The target is a CarD family transcriptional regulator from Clostridium.

Target sequence: MFKIDDYVIYGGNGVCKVTDVGVPEISRFDSEKEYYTLEPVYENGRIFAPVDNEKVVMRKVLTRQEADDLIGTIPSVEVNWIDNMKERDHEFKDIIQHYDCIGFVKIIKTIIEKKREYSSDGKKLSVSDANYLKRAQEYLSGELAIALNIPKDTVNNYIENRLKCM

Starting minibinder sequence: MSKRYKFKFDFDFELGGRKRPISIVFEFDEDDDSPDVVFRASKPEGKPEDFELSKEEFDEFFKKAVDKLADIIEDLKEFVREEVRKRRR

Predicted complex (target, then binder):
Amino acid sequence: MFKIDDYVIYGGNGVCKVTDVGVPEISRFDSEKEYYTLEPVYENGRIFAPVDNEKVVMRKVLTRQEADDLIGTIPSVEVNWIDNMKERDHEFKDIIQHYDCIGFVKIIKTIIEKKREYSSDGKKLSVSDANYLKRAQEYLSGELAIALNIPKDTVNNYIENRLKCM
Amino acid sequence: MSKRYKFKFDFDFELGGRKRPISIVFEFDEDDDSPDVVFRASKPEGKPEDFELSKEEFDEFFKKAVDKLADIIEDLKEFVREEVRKRRR
């Protein structure tokens, strides 16, 4: 499965580093189950995650090559703005809960394109849409920073430099 | 239909006159005895810098907090299981 020093995505906790694998050394947890010990990269924290946890998405961070390939696909990613707010919220929830990078890209691209259109008309994004945009940007930039080995606050510039239309 | 339950314990932890807000979260499904344990230090509201714990302080606090909370967590798990069984009203 995952090894010590791997970087992984662990659901809504974002990018984490695997620091241990085994039965936890916590005296009150008399468990025979194996756990990963995870350390969030961008927050102070520690997570014990069951090795066989099917309820929370857990996957490796993209490799550098996969990150560059993903960035190269951004112009071809199809976007679909759903006009009904309830349906749009349901769609964004459905996409974001998979915690995959293409999903984050779809959310970001969809909302940024509508935000541009709204600016021409003097309109602003709803609070809900702005929150989805912010969440997807944080997840994507956090993962790409690790994959590319660059500071998180330089990820957007990196993407723009590789593309002309972000 | 399984549900996932969260118990969150928030502490204001003071070290050397500095306030360090810390959250411990236990998550489990009603059918699962093995909780996910999430330990987070949160930034105090109104200040941009977080008072981060050292690795040693994190480890020591985490072990002590989990040990002290273990009995409470076992009671809460049993309470949740009992309430779930009562769902057939």

All structures here, and all effects on binding, are computed rather than measured.

What happens when the starting binder takes D to F at position 36, D to Q at position 59 and F to V at position 62?

Prediction: Affinity is expected to fall. In the starting design, binder D36 on the third strand hydrogen-bonds to target Y10 and N53. On the binder's helix, D59 forms a salt bridge with target R46, and F62 rests against target I26, R46 and F48. The candidate cannot be placed reliably, plausibly because it gives up both carboxylates and a large hydrophobic ring.

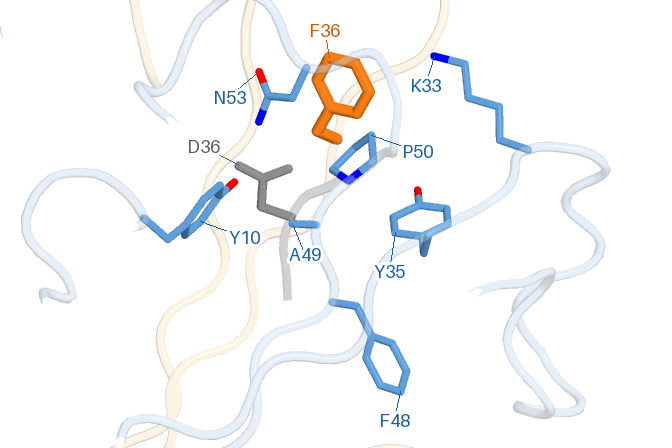
D to F at position 36, overlaid on the earlier pose near target Y10 and N53, with the old side chain gray, the new one orange and target residues blue. Each close-up shows one of several predicted models, with close polar atoms joined by dashes; the text counts only contacts that most of the models share.

How does the binder respond to V to I at position 37 and K to R at position 55?

Prediction: Computed affinity is essentially unchanged, so the starting design remains the running best. Binder I37 still touches target F29 but loses valine's side-chain contact and backbone hydrogen bond with target F48. Binder R55, like lysine, pairs with target E39 while lying near the positive target R46. Elsewhere, binder D67 gains a hydrogen bond to the backbone of target S27, and binder F58 leaves target G45.

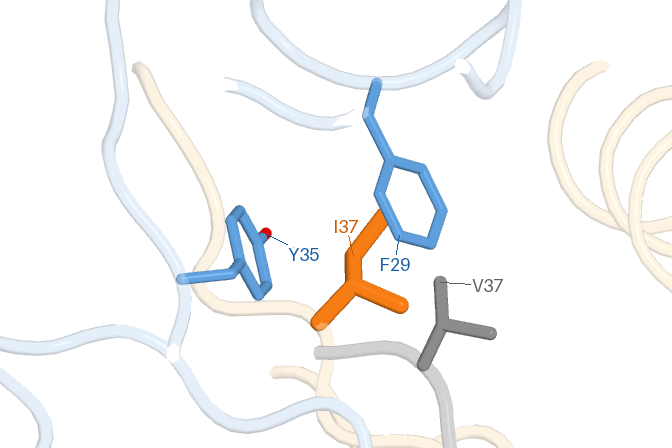
V to I at position 37 near target F29 and Y35, with the old binder overlaid on the new pose.

What follows from M to G at position 1 and V to F at position 38?

Prediction: The calculation disfavors this pair. Binder M1 has no lasting contact with the target, whereas V38, on the third strand, sits against target I47. A phenyl ring may fit poorly where a compact, strand-favoring valine was, though the candidate yields no dependable complex in which to check this.

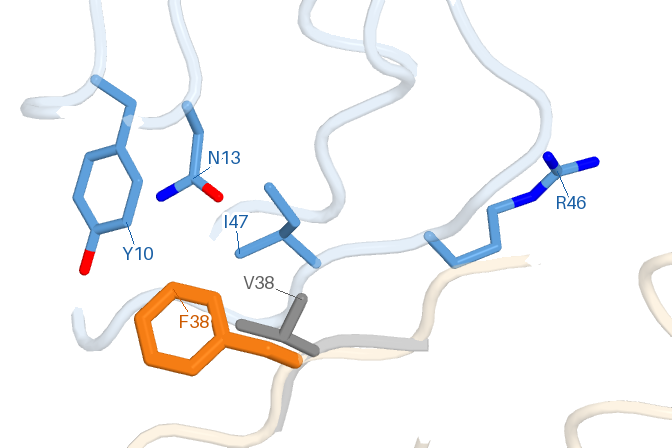
V to F at position 38, shown with target Y10, N13, R46 and I47.

What is the effect of S to I at position 34, V to I at position 37 and V to I at position 66?

Prediction: These mutations are expected to enhance affinity, and the candidate becomes the running best. In a binder loop, position 34 trades a hydrogen bond to target K33 for contact with target F29, S31 and Y35. Binder I37 keeps its backbone and side-chain contacts with target F48, while I66 only grazes target I26. Binder I73 now meets target F29, and L53 gains a backbone hydrogen bond to target N44. Better nonpolar coverage around target F29 may explain the gain, but no single mutation can be credited.

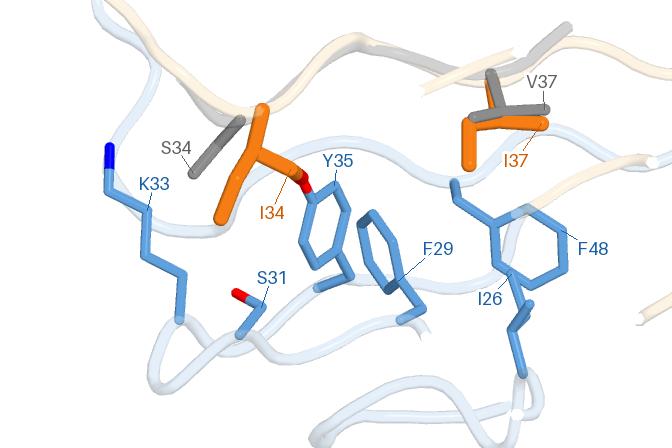
S to I at position 34 and V to I at position 37, with target F29, S31, Y35 and F48.

How does the running best fare with R to K at position 4 and I to V at position 37?

Prediction: Modelled affinity decreases sharply. Binder R4 only brushes target N53 and K55, while I37 lies against target F48 and pairs with its backbone. Both mutations are conservative, and valine made those same contacts in the starting design, yet no reliable binding mode emerges. The contacts do not explain so large a loss.

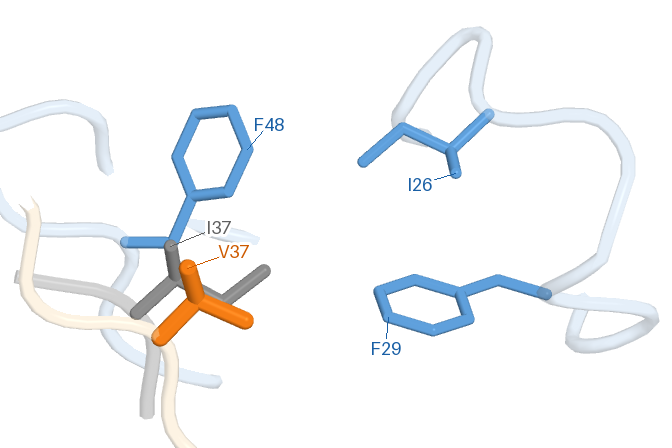
I to V at position 37, beside target I26, F29 and F48.

What about I to L at position 34 together with I to R at position 73?

Prediction: This candidate is disfavored by the calculation. Both binder isoleucines touch target F29, and I34 also reaches target S31 and Y35. The new placement is uncertain, but putting a charge by this aromatic patch while changing the branching at position 34 could spoil the fit.

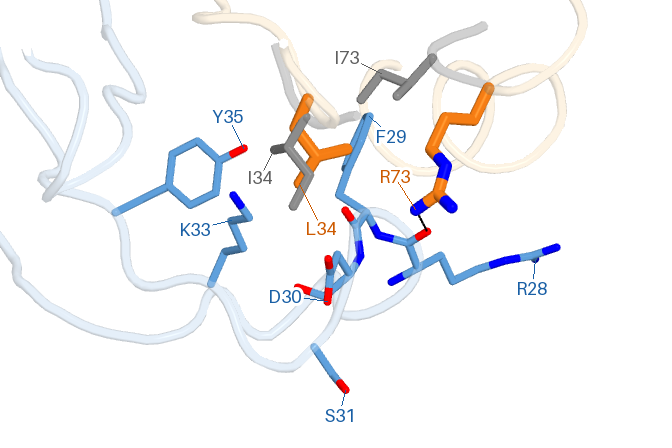
I to L at position 34 and I to R at position 73, with target R28, F29, S31 and Y35.

What comes of R to D at position 40 and F to Y at position 58?

Prediction: A large reduction in affinity is expected. Binder R40 hydrogen-bonds to target N13 and forms a salt bridge with target E43, and binder F58 lies over target G45 and R46. Aspartate is shorter than arginine and could repel E43, while tyrosine adds a hydroxyl that needs room and a partner. Without a trustworthy model of the new complex, both explanations remain inferences.

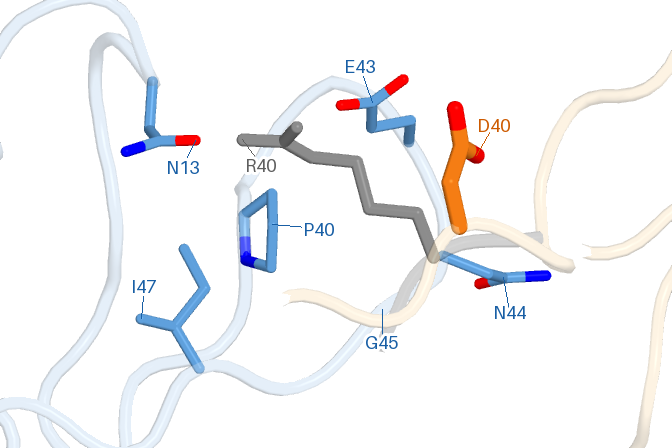
R to D at position 40, overlaid on the earlier pose near target N13 and E43.

Where do R to Q at position 4, D to N at position 59 and I to V at position 73 lead?

Prediction: The calculation strongly disfavors them. Asparagine resembles binder D59 in shape but lacks the charge for its salt bridge with target R46. Valine shortens the binder side chain touching target F29, and glutamine removes a charge at the fringe of the interface. Any of these might contribute, as the candidate finds no well-defined position on the target.

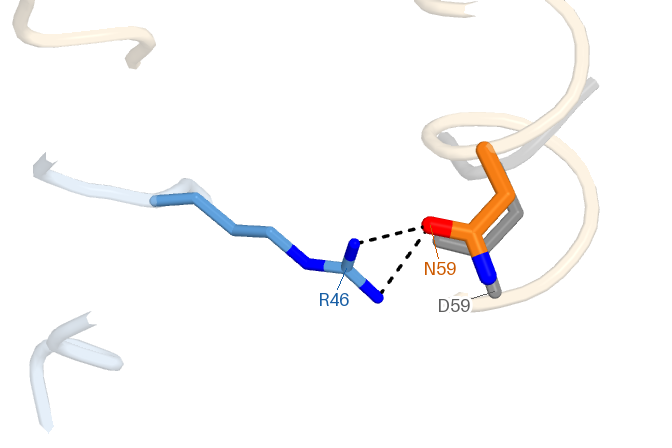
D to N at position 59, next to target R46.

What do P to V at position 35 and E to A at position 74 do?

Prediction: Computed affinity increases greatly, and both mutations join the running best. Binder P35 only skims target Y35 and F48, whereas V35 makes a backbone hydrogen bond to target N53 and leans on target K55. Unlike proline, valine has a backbone NH and suits a strand, which may help this segment settle. Binder position 74 makes no steady contact before or after.

Nearby, binder R4 gains a hydrogen bond to the backbone of target K55, binder D36 settles against target Y10, and binder I34 exchanges target S31 and Y35 for D30. The salt bridge from binder D71 to target R28 is lost.

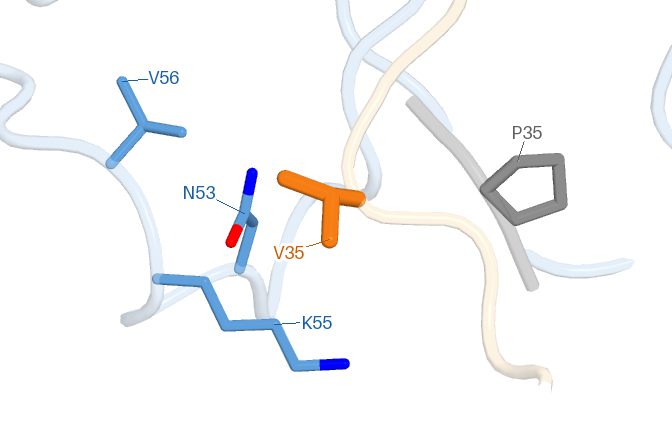
P to V at position 35 near target N53, K55 and V56, with the old binder overlaid on the new pose.

How does a candidate with V to W at position 38, L to T at position 53 and F to H at position 58 compare?

Prediction: It is expected to reduce affinity substantially. In the running best, binder V38 touches target I47, the L53 backbone bonds to target N44, and F58 covers target N44, G45 and R46. The candidate docks differently, with none of the mutated residues in steady contact. Added bulk on the strand and a more polar ring on the helix may both be responsible.

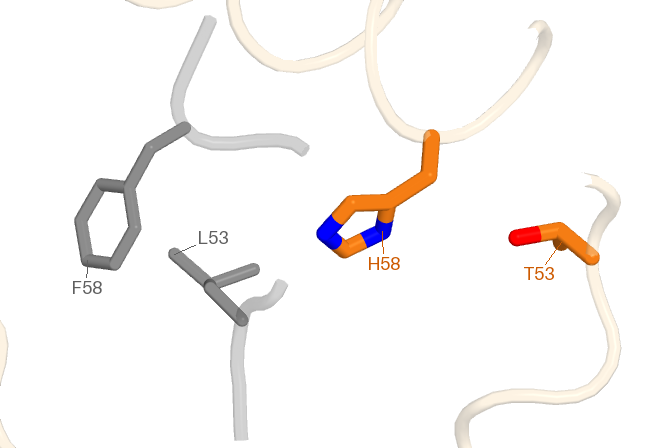
F to H at position 58 and L to T at position 53, with the old binder overlaid on the new pose.

What results from I to R at position 34, D to N at position 36 and D to T at position 59?

Prediction: Modelled affinity drops steeply. Beforehand, binder I34 touches target D30, D36 hydrogen-bonds to target Y10, and D59 pairs with target R46. Arginine might seem a natural partner for target D30, but the candidate has no convincing placement. Losing both acidic groups may outweigh any such attraction.

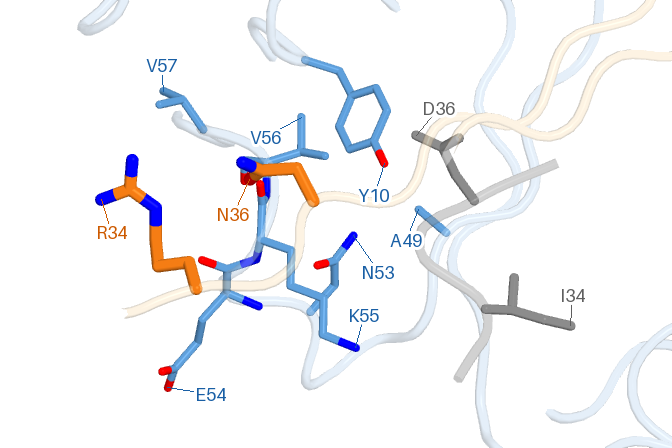
D to N at position 36 and I to R at position 34, overlaid on the earlier pose near target Y10, A49 and K55.

What if the binder carries R to H at position 4 and F to Y at position 39?

Prediction: The pair is disfavored by the calculation. Binder H4 scarcely reaches target K55, losing arginine's hydrogen bond. Binder Y39 preserves the backbone pairing with target R46, but its side chain leaves target I26 and F48 and meets G45, perhaps because a hydroxyl suits that nonpolar spot poorly. Binder I34 also loses target D30, and binder F58 loses target R46.

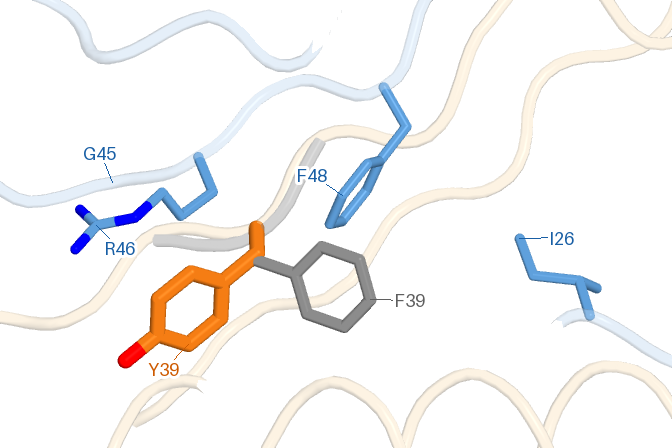
F to Y at position 39, among target I26, G45, R46 and F48.

What if it instead carries F to L at position 39 and K to R at position 55?

Prediction: The calculation favors this candidate, which becomes the running best. Binder L39 touches less of the target than phenylalanine did, but retains contact with target F48 and backbone pairing with target R46. Binder R55 keeps a backbone hydrogen bond to target R46 and adds contact with target T19 and a salt bridge to target E39. These may outweigh the nearby like charge of R46. The same arginine was part of a neutral candidate earlier, so any benefit may depend on its surroundings.

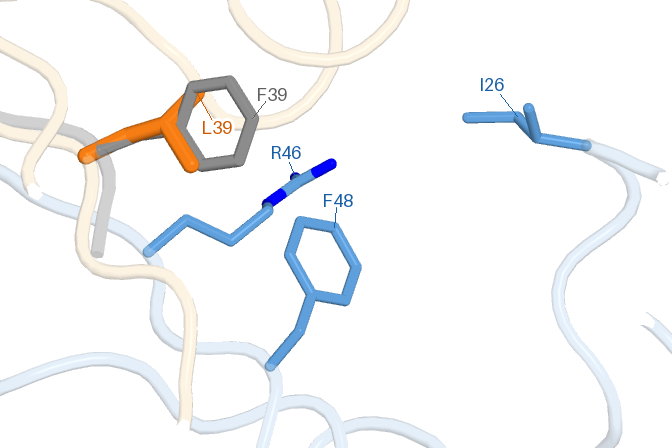
F to L at position 39, with target I26, R46 and F48.

How do D to S at position 36, V to F at position 38 and A to P at position 41 affect binding?

Prediction: Computed affinity decreases markedly. Binder S36 loses the hydrogen bond to target Y10, and P41, lacking a backbone NH, no longer pairs with the target N44 backbone. Binder F38 spreads across target P40, E43, G45, R46 and I47, but binder R40 loses its hydrogen bond to target N13. Broader contact, even with new interactions from binder D31 and V35, apparently cannot replace the hydrogen bonds lost along this strand.

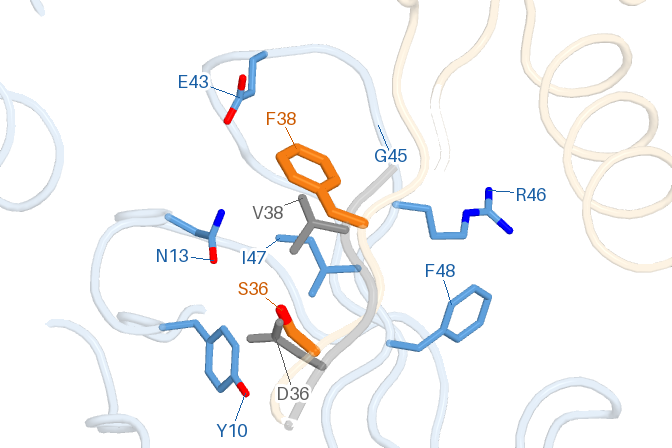
V to F at position 38 and D to S at position 36, with target Y10, N13, E43 and I47.

What is the outcome of R to I at position 4 with V to F at position 38?

Prediction: This combination is heavily disfavored by the calculation. The binder shifts on the target, and its I4 only glances off target N44, where R4 had bonded to target K55. Binder F38 finds no steady partner in place of target I47, and binder R40 again loses its bond to target N13. The result fits the idea that a ring at position 38 disturbs the strand's alignment, though that mutation never appears alone.

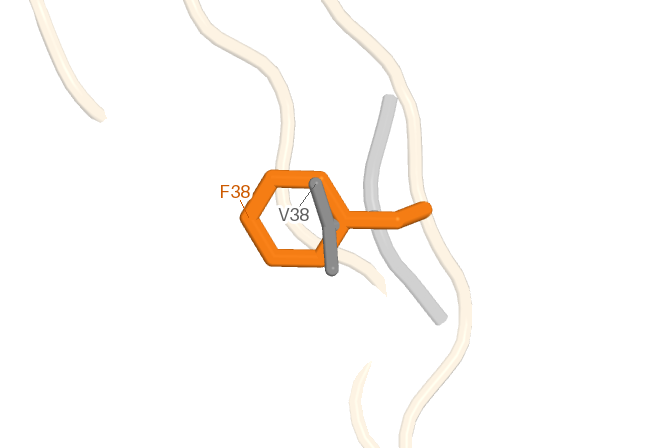
V to F at position 38, with the old binder overlaid on the new pose.

What happens with R to I at position 4, F to L at position 62 and I to L at position 73?

Prediction: Much weaker binding is expected. Binder F62 spans target I26, F29 and F48, with binder I73 also against F29. Leucines keep the hydrophobic character but may not reproduce the fit, and isoleucine lacks the hydrogen-bonding side chain that binder R4 brings to target K55. The new complex is too uncertain to separate these effects.

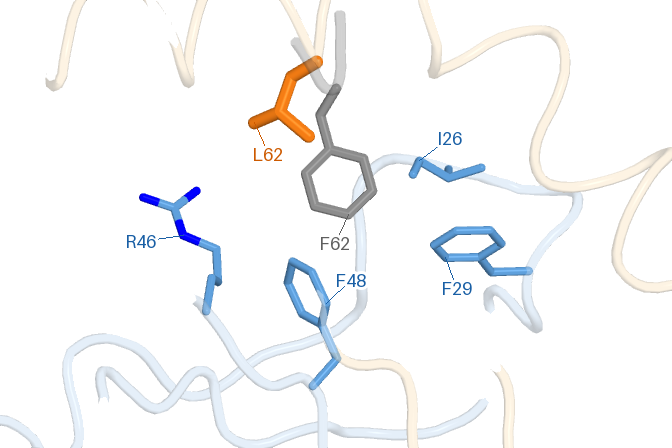
F to L at position 62, overlaid on the earlier pose near target I26, F29 and F48.

The overall best design combines S to I at position 34, P to V at position 35, V to I at position 37, F to L at position 39, K to R at position 55, V to I at position 66 and E to A at position 74. The calculation favors it strongly over the start and models its interface with confidence.

Final sequence: MSKRYKFKFDFDFELGGRKRPISIVFEFDEDDDIVDIVLRASKPEGKPEDFELSREEFDEFFKKAIDKLADIIADLKEFVREEVRKRRR

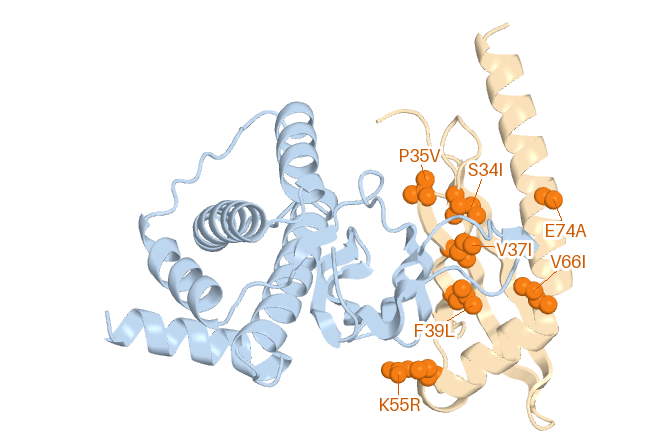
The final complex, with the target pale blue, the binder pale orange and side chains that differ from the start as orange spheres.

The predictions favor a binder strand whose positions 37, 39 and 41 pair with the backbone of target F48, R46 and N44. They also favor nonpolar cover for target I26, F29 and F48, supplied by binder I37, L39, F62, I66, L69 and I73. Binder V35 rests on target K55, compact V38 on target I47, and aromatic F58 over target N44 to R46.

Around this core, the favored design matches polar partners: binder D36 with target Y10, R40 with target N13 and E43, R55 with target E39, D59 with target R46, and R4 with the backbone of target K55.

In the binder, the predictions argue against aromatic rings at position 38, proline in the pairing strand, loss of the acids at 36 and 59, replacement of the arginines at 4 and 40, more polar rings at 39 and 58, a smaller side chain at 62, and replacement of I73. Because every candidate combines mutations, these preferences are inferred from groups of changes and remain less certain for any one position.